# Fitting a minibinder to a fungal RNase III domain protein

A phenylalanine projects from a strand of the target, an RNase III domain-containing protein from Dothideomycetes, toward a loop and helix of a 64-residue binder. All structures here are predictions, and every binding outcome is inferred from them, not measured.

Target: MNVFESYIAVCEGIIGWDFVDKTLCAMALTTVPGVFFLQGELRNFRCNDNIAVYGDAVSRSYLCRKWFDAGLDKGQWTQIFNNVLGNNNLEDVGRHSGLHHCVVTNPGTPTVSPRTMATTVEAILGAVHLDGGDAALGQVMDTLGLNHPLLA

Starting binder: SRARRRFRQLFNVDVNKPIVPTPAQRAFLKEYMAENHGPFIDVDELTPDEARQLVRFVREMLDQ

Structure prediction before any mutation:
Amino acid sequence: MNVFESYIAVCEGIIGWDFVDKTLCAMALTTVPGVFFLQGELRNFRCNDNIAVYGDAVSRSYLCRKWFDAGLDKGQWTQIFNNVLGNNNLEDVGRHSGLHHCVVTNPGTPTVSPRTMATTVEAILGAVHLDGGDAALGQVMDTLGLNHPLLA
Amino acid sequence: SRARRRFRQLFNVDVNKPIVPTPAQRAFLKEYMAENHGPFIDVDELTPDEARQLVRFVREMLDQ
């Protein structure tokens, strides 16, 4: 088994989502540009920060819609957004779930930095949304505990 | 470039067919990939079709 494909399988197990398009998961887990074999095909991946931008936008939109439908106020939105999608919480979720074990990094960088961990969680959320839409995103956010009592 | 000349010396192969790289060809691919595209491919474990794909890729990059 290819080590990179092993990382994808670990990520899927942690987040509870089996990607239809494994390339999306690979994009999210790749923190540095590089060329890899995936499913017997040569692939060139850039780093995950673009797909992380997408993940930040869609997860914010997902929570924002729930906040809006719940009739909460602007201050409560600020509380929800900062508590759930703040970089400190994203890093915590990434590490406690074990996602730092399936991140592709440079060989000379044995640990995943706080910023890289938070960005990678956003990238995974982006990949999930591209693969399965709001339903998949909501399921994964619940599995990772990226939720808020005010939106219960 | 030096990499382009070395590639041409080592690889006079049909990239439309599977390739079983020689030790010298593997050494070149390891070095070139690690320096330019990351050390993420285990060149010693490639199937002949994977080797074909990689050699084609490297040729395309060097022919820029």

Each variant modifies the working design, the best so far, which begins as this starting binder.

## The binder's loop and third helix

Q: Binder Phe40 touches target Val32, Gly34, Phe36 and Val104, while Glu50 meets target Phe37. Would F40L with E50M leave binding unaffected?

A: Yes, predicted binding is essentially unaffected, and neither is adopted. Leu40 touches target Val3, Phe36 and Val104, and Met50 retains Phe37. Similar packing may offset a lost backbone hydrogen bond to target Val35.

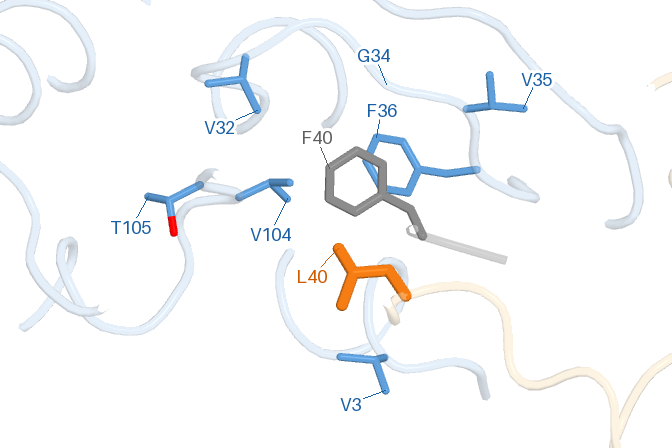
F40L, with the old side chain gray, the new orange, and target residues including Phe36 and Val104 blue. The close-ups each come from a single predicted structure, whose polar contacts are dashed; the discussion ignores those that don't recur across predictions.

Q: Beside Phe40, binder Ile41 touches target Val35, Phe36 and Phe37; Leu54 meets target Leu42. After F40N, I41Y and L54I, is binding more or less avid?

A: Less avid, the prediction suggests. The binder shifts, Tyr41 reaches target Met1, and Asn40 only grazes target Pro107. Lost hydrophobic packing probably contributes.

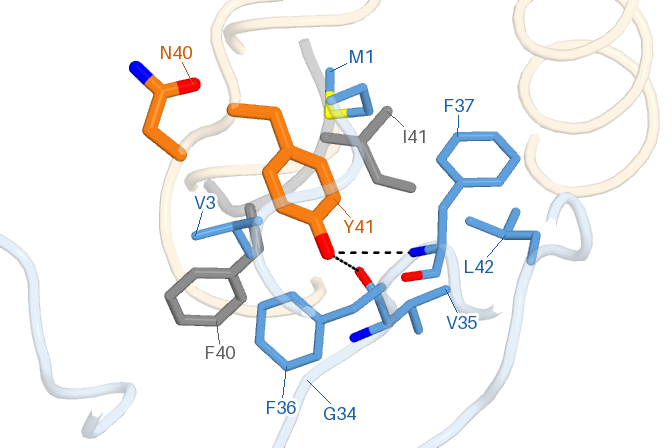
F40N and I41Y near target Met1, Val35 and Phe36.

Q: Binder Ile41 and Leu46 share target Phe37. Does I41W with L46R hurt or help?

A: It hurts predicted binding. Arg46 keeps its contact, but Trp41 lies against target Val3, Phe4, Tyr7, Phe36 and Val104. Binder Phe40 loses much of its packing, suggesting competition between the rings.

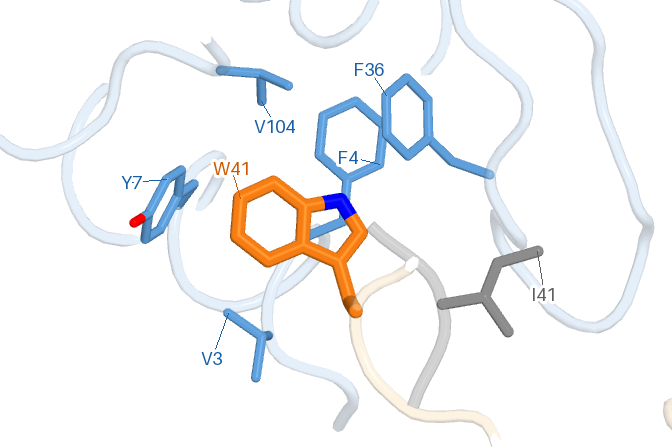
I41W near target Phe4, Tyr7 and Phe36, with the old binder superimposed on the new pose.

Q: Binder Pro39 touches target Pro107, Phe40 lies against target Phe36, and Phe57 covers target Val35 and Leu42. Would you keep or drop the P39H, F40Y, F57I variant?

A: Drop it; modelled binding suffers. Tyr40 hydrogen-bonds to the backbone of target Thr105 but leaves Val104, perhaps a poor trade for nonpolar packing. Ile57 retains its predecessor's partners.

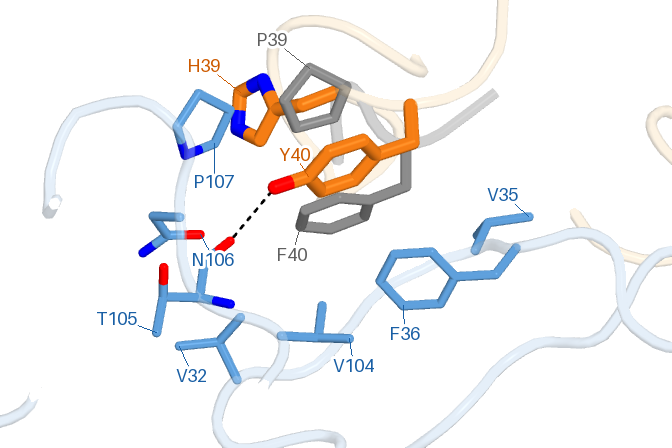
F40Y and P39H near target Phe36, Thr105 and Pro107.

## Around target Phe37

Q: Binder Leu46, Glu50 and Gln53 surround target Phe37, and Gln53 hydrogen-bonds to the target backbone at Gly40 and Leu42. Is combining L46W, E50D and Q53A an improvement or a liability?

A: A severe predicted liability, with no reliable placement of the binder. Alanine cannot make glutamine's side-chain hydrogen bonds, though any of these substitutions could contribute.

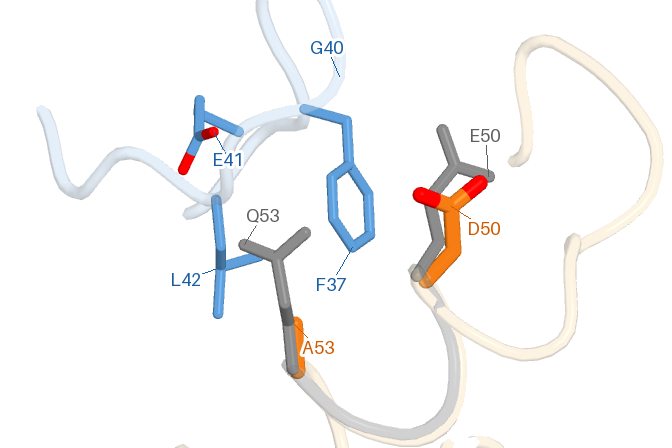
Q53A and E50D, superimposed on the earlier pose, near target Phe37, Gly40 and Leu42.

Q: Binder Gln53 holds that backbone while Leu54 touches target Leu42. Does Q53E with L54F compromise binding?

A: Yes, predicted binding is badly compromised, and no dependable complex emerges. Glutamate lacks glutamine's hydrogen-bond donor, a plausible cause, but the larger Phe54 may also crowd the site.

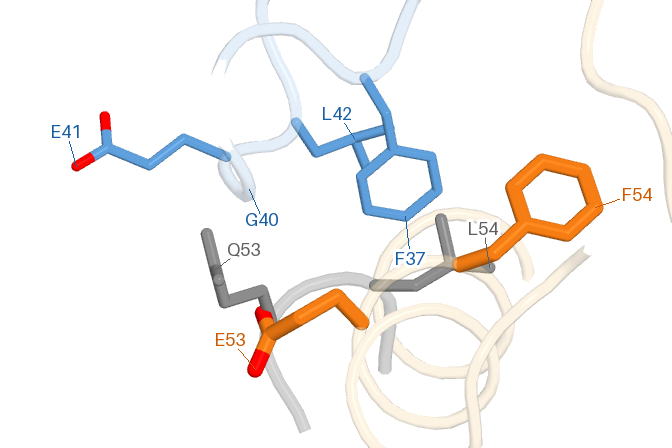
Q53E and L54F near target Phe37, Gly40 and Leu42.

## Along target Val35 and Phe36

Q: Binder Phe40 and Ile41 both contact target Phe36. Is it true that F40Y with I41L would leave binding unaffected?

A: No, binding is predicted to drop. Tyr40 loses target Val32 and Phe36, while Leu41 exchanges target Val35 for Leu42. Even conservative substitutions apparently disturb this fit.

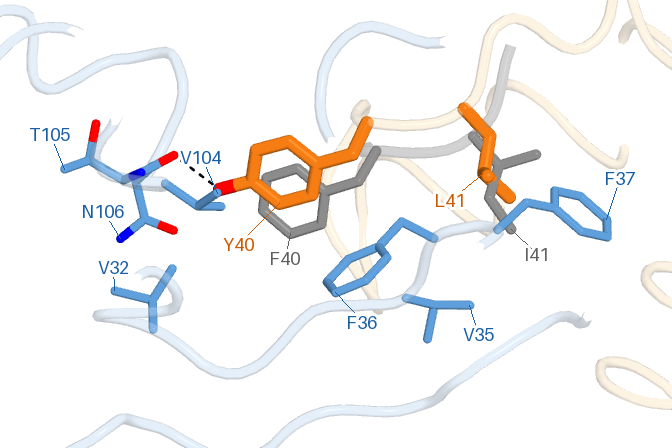
F40Y and I41L near target Val35, Phe36 and Phe37.

Q: Binder Phe40, Ile41 and Glu50 together cover target Phe36 and Phe37. After F40P, I41L and E50S, is binding more or less avid?

A: Far less avid in the model, which leaves the binder's position uncertain. Proline may distort the loop, and serine offers less packing surface.

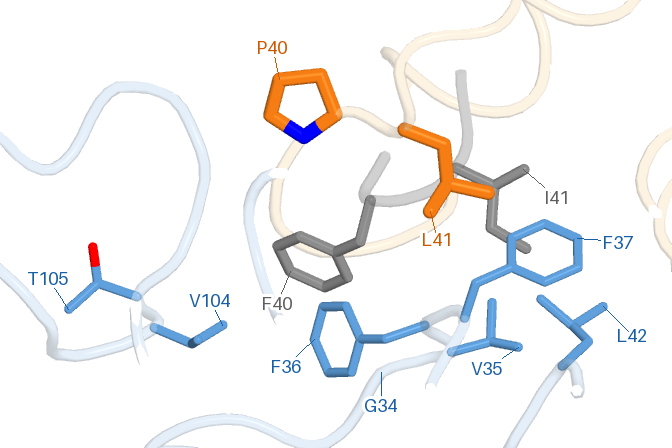
F40P and I41L near target Phe36, Phe37 and Val104.

Q: Binder His37 touches target Val35 and shares a backbone hydrogen bond with it; Leu46 meets target Phe37. Does H37Y with L46Y hurt or help?

A: It greatly hurts predicted binding. Without a trustworthy pose, crowding by either tyrosine remains a guess.

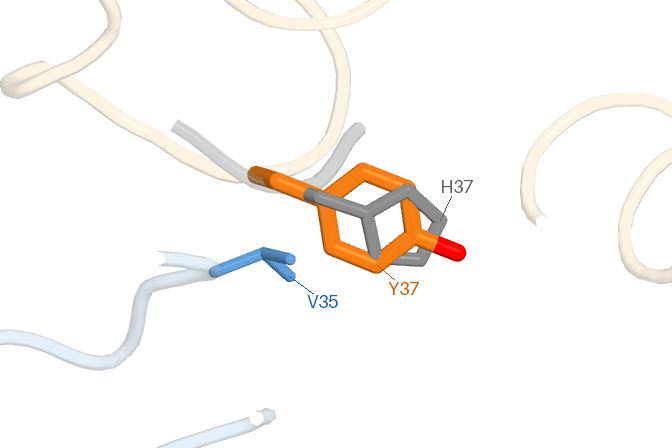
H37Y beside target Val35.

Q: Binder Phe40 rests against target Phe36 and Val104, and Phe57 against target Val35 and Leu42. Would you keep or drop the F40L, F57Y variant?

A: Keep it; predicted binding improves, making this the working design. Both residues retain those partners, and Leu40 reaches target Val3 and Phe4, perhaps fitting that hydrophobic patch better. F40L gives no gain alongside E50M, however, so it cannot take sole credit.

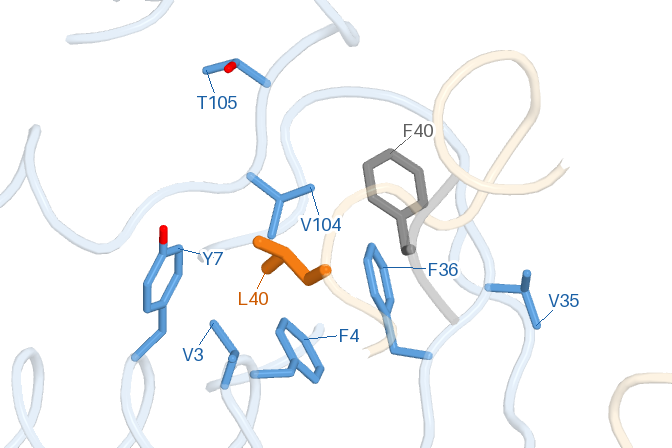
F40L near target Val3, Phe4, Phe36 and Val104.

Q: Binder Glu50 touches target Phe37, and Tyr57 covers target Val35 and Leu42. Does E50K with Y57H improve binding, or is it a liability?

A: It is a major computed liability. Both replacements keep the same partners, so the contacts do not explain the loss.

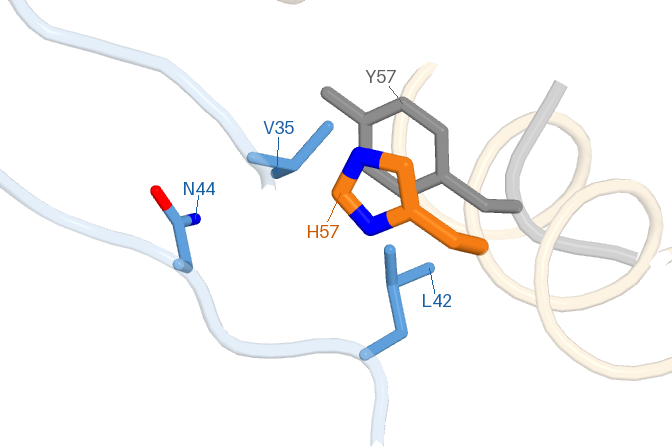
Y57H near target Val35, Leu42 and Asn44.

## The loop and its flanking helices

Q: Binder Ala34 has no stable target contact, and Gly38 brushes target Val35. Does A34M with G38P compromise binding?

A: No, predicted binding is about the same, and the working design stands. Pro38 gains target Gly34, Phe36 and Val104, but binder His37 loses its backbone hydrogen bond. These effects may cancel.

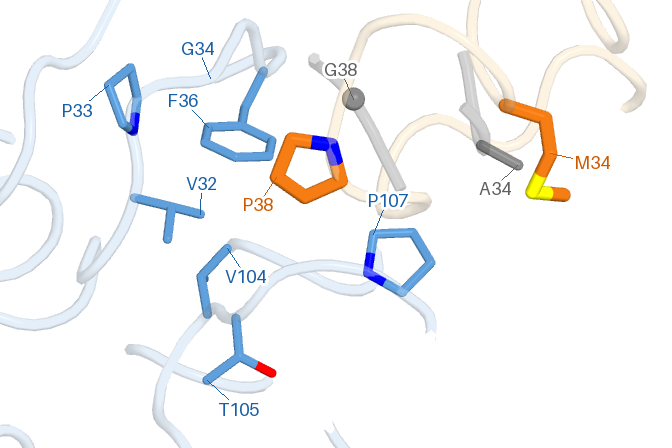
G38P and A34M with target Gly34, Phe36 and Val104.

Q: Binder Leu40 contacts target Val3, Phe4, Phe36 and Val104; Tyr57 contacts target Val35 and Leu42. Would L40H with Y57M leave binding unaffected?

A: No, modelled binding falls sharply. Met57 keeps both partners, but His40 abandons target Val3, Phe4 and Val104 and hydrogen-bonds to the Thr105 backbone. Again, that bond seems a poor replacement for hydrophobic packing.

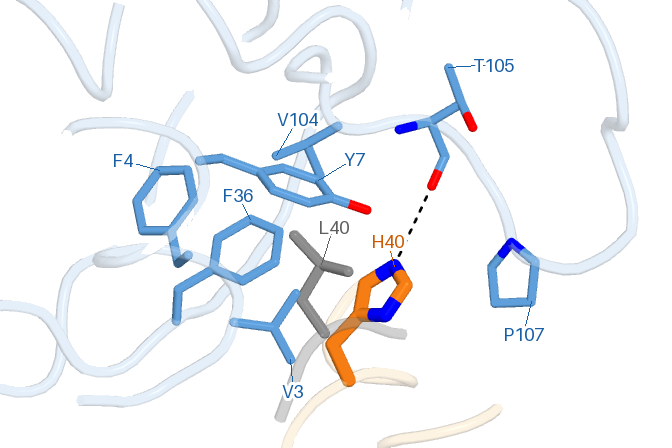
L40H near target Phe36, Thr105 and Pro107.

Q: Binder Ile41 spans target Val35 to Phe37, while Leu54 now only skims target Phe37 and Leu42. After I41L and L54A, is binding more or less avid?

A: Much less avid, by prediction, with no convincing docked arrangement. Every variant containing I41L fares worse, suggesting that isoleucine's branching matters, though none isolates it.

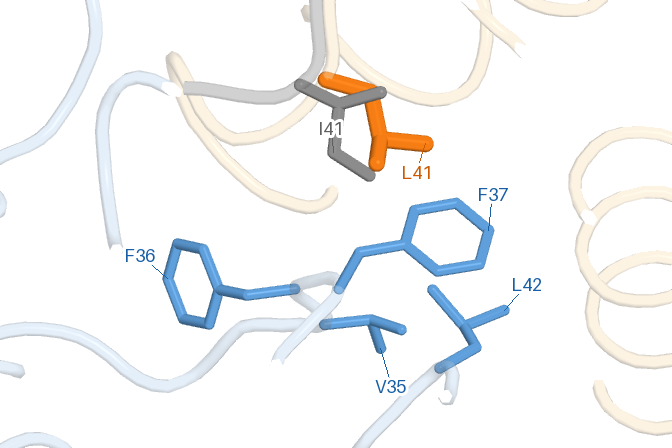
I41L near target Val35, Phe36 and Phe37.

Q: Binder Ala27 makes no lasting contact, His37 bonds to the backbone of target Val35, and Pro39 touches target Pro107. Do A27E, H37G and P39A hurt or help?

A: They help predicted binding and join the working design. Gly37 and Ala39 preserve those contacts, Glu27 gains none, and binder Tyr57 now hydrogen-bonds to target Asn44. A more flexible loop may let the binder settle better.

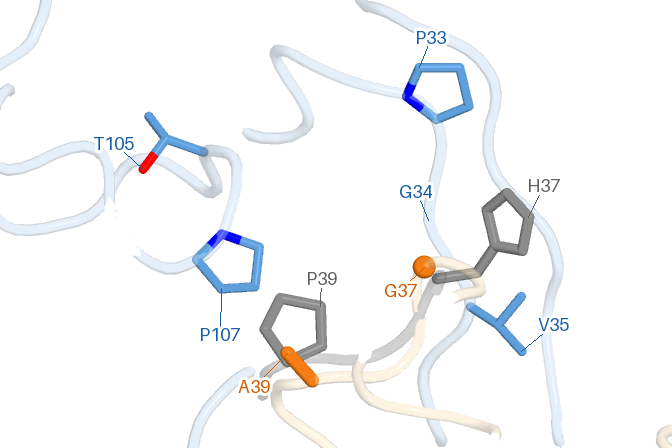
H37G and P39A near target Val35 and Pro107.

Q: Binder Glu50, Gln53 and, marginally, Leu54 meet target Phe37, with Gln53 also bonding to the target backbone. Would you keep or drop the E50G, Q53N, L54V variant?

A: Drop it; predicted binding suffers greatly, and no credible pose remains. Asparagine may be too short for those bonds, while glycine and valine may weaken the helix.

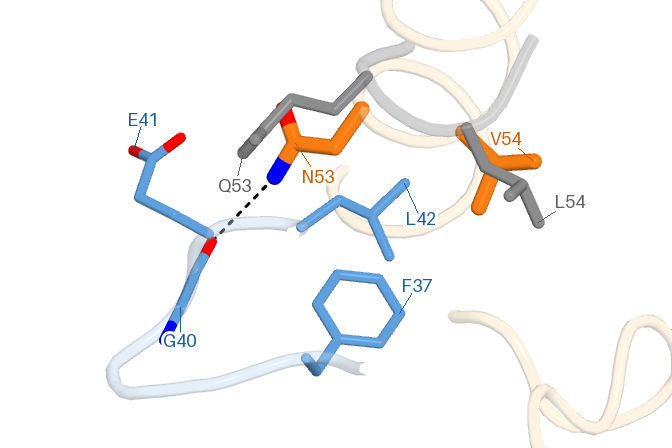
Q53N and L54V near target Phe37, Gly40 and Leu42.

## The whole interface

The best design carries A27E, H37G, P39A, F40L and F57Y, and is predicted to bind far better than the start.

Final binder: SRARRRFRQLFNVDVNKPIVPTPAQREFLKEYMAENGGALIDVDELTPDEARQLVRYVREMLDQ

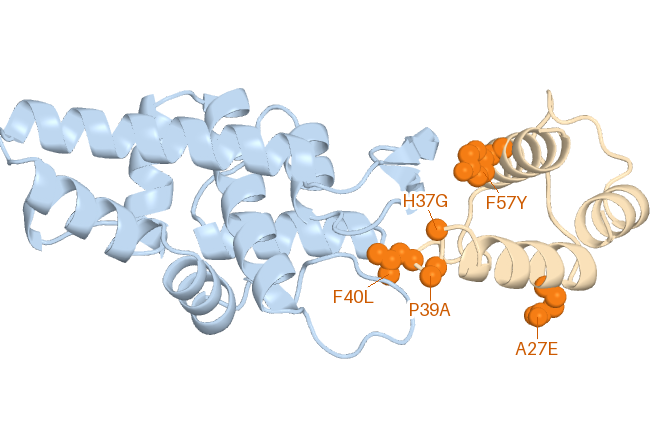
The final complex, with the target pale blue, the binder pale orange and the substituted side chains as orange spheres.

Because the substitutions come in groups, individual preferences are inferences. In the binder's loop, the predictions favor leucine at 40 against target Phe4, Phe36 and Val104, and isoleucine at 41 against target Val35 and Phe37. Small residues suffice at binder positions 37 and 39, preserving the backbone bond to target Val35 and contact with Pro107.

They also favor keeping binder Leu46, Glu50 and Gln53 around target Phe37, with the glutamine's amide reaching the target backbone at Gly40 and Leu42. Binder Tyr57 supplies a ring for target Val35 and Leu42 and a hydrogen bond to Asn44. The predictions disfavor variants with polar residues or proline at 40, bulky aromatics at 41 or 46, smaller side chains at 57, or replacements for Ile41, Gln53 or Leu54.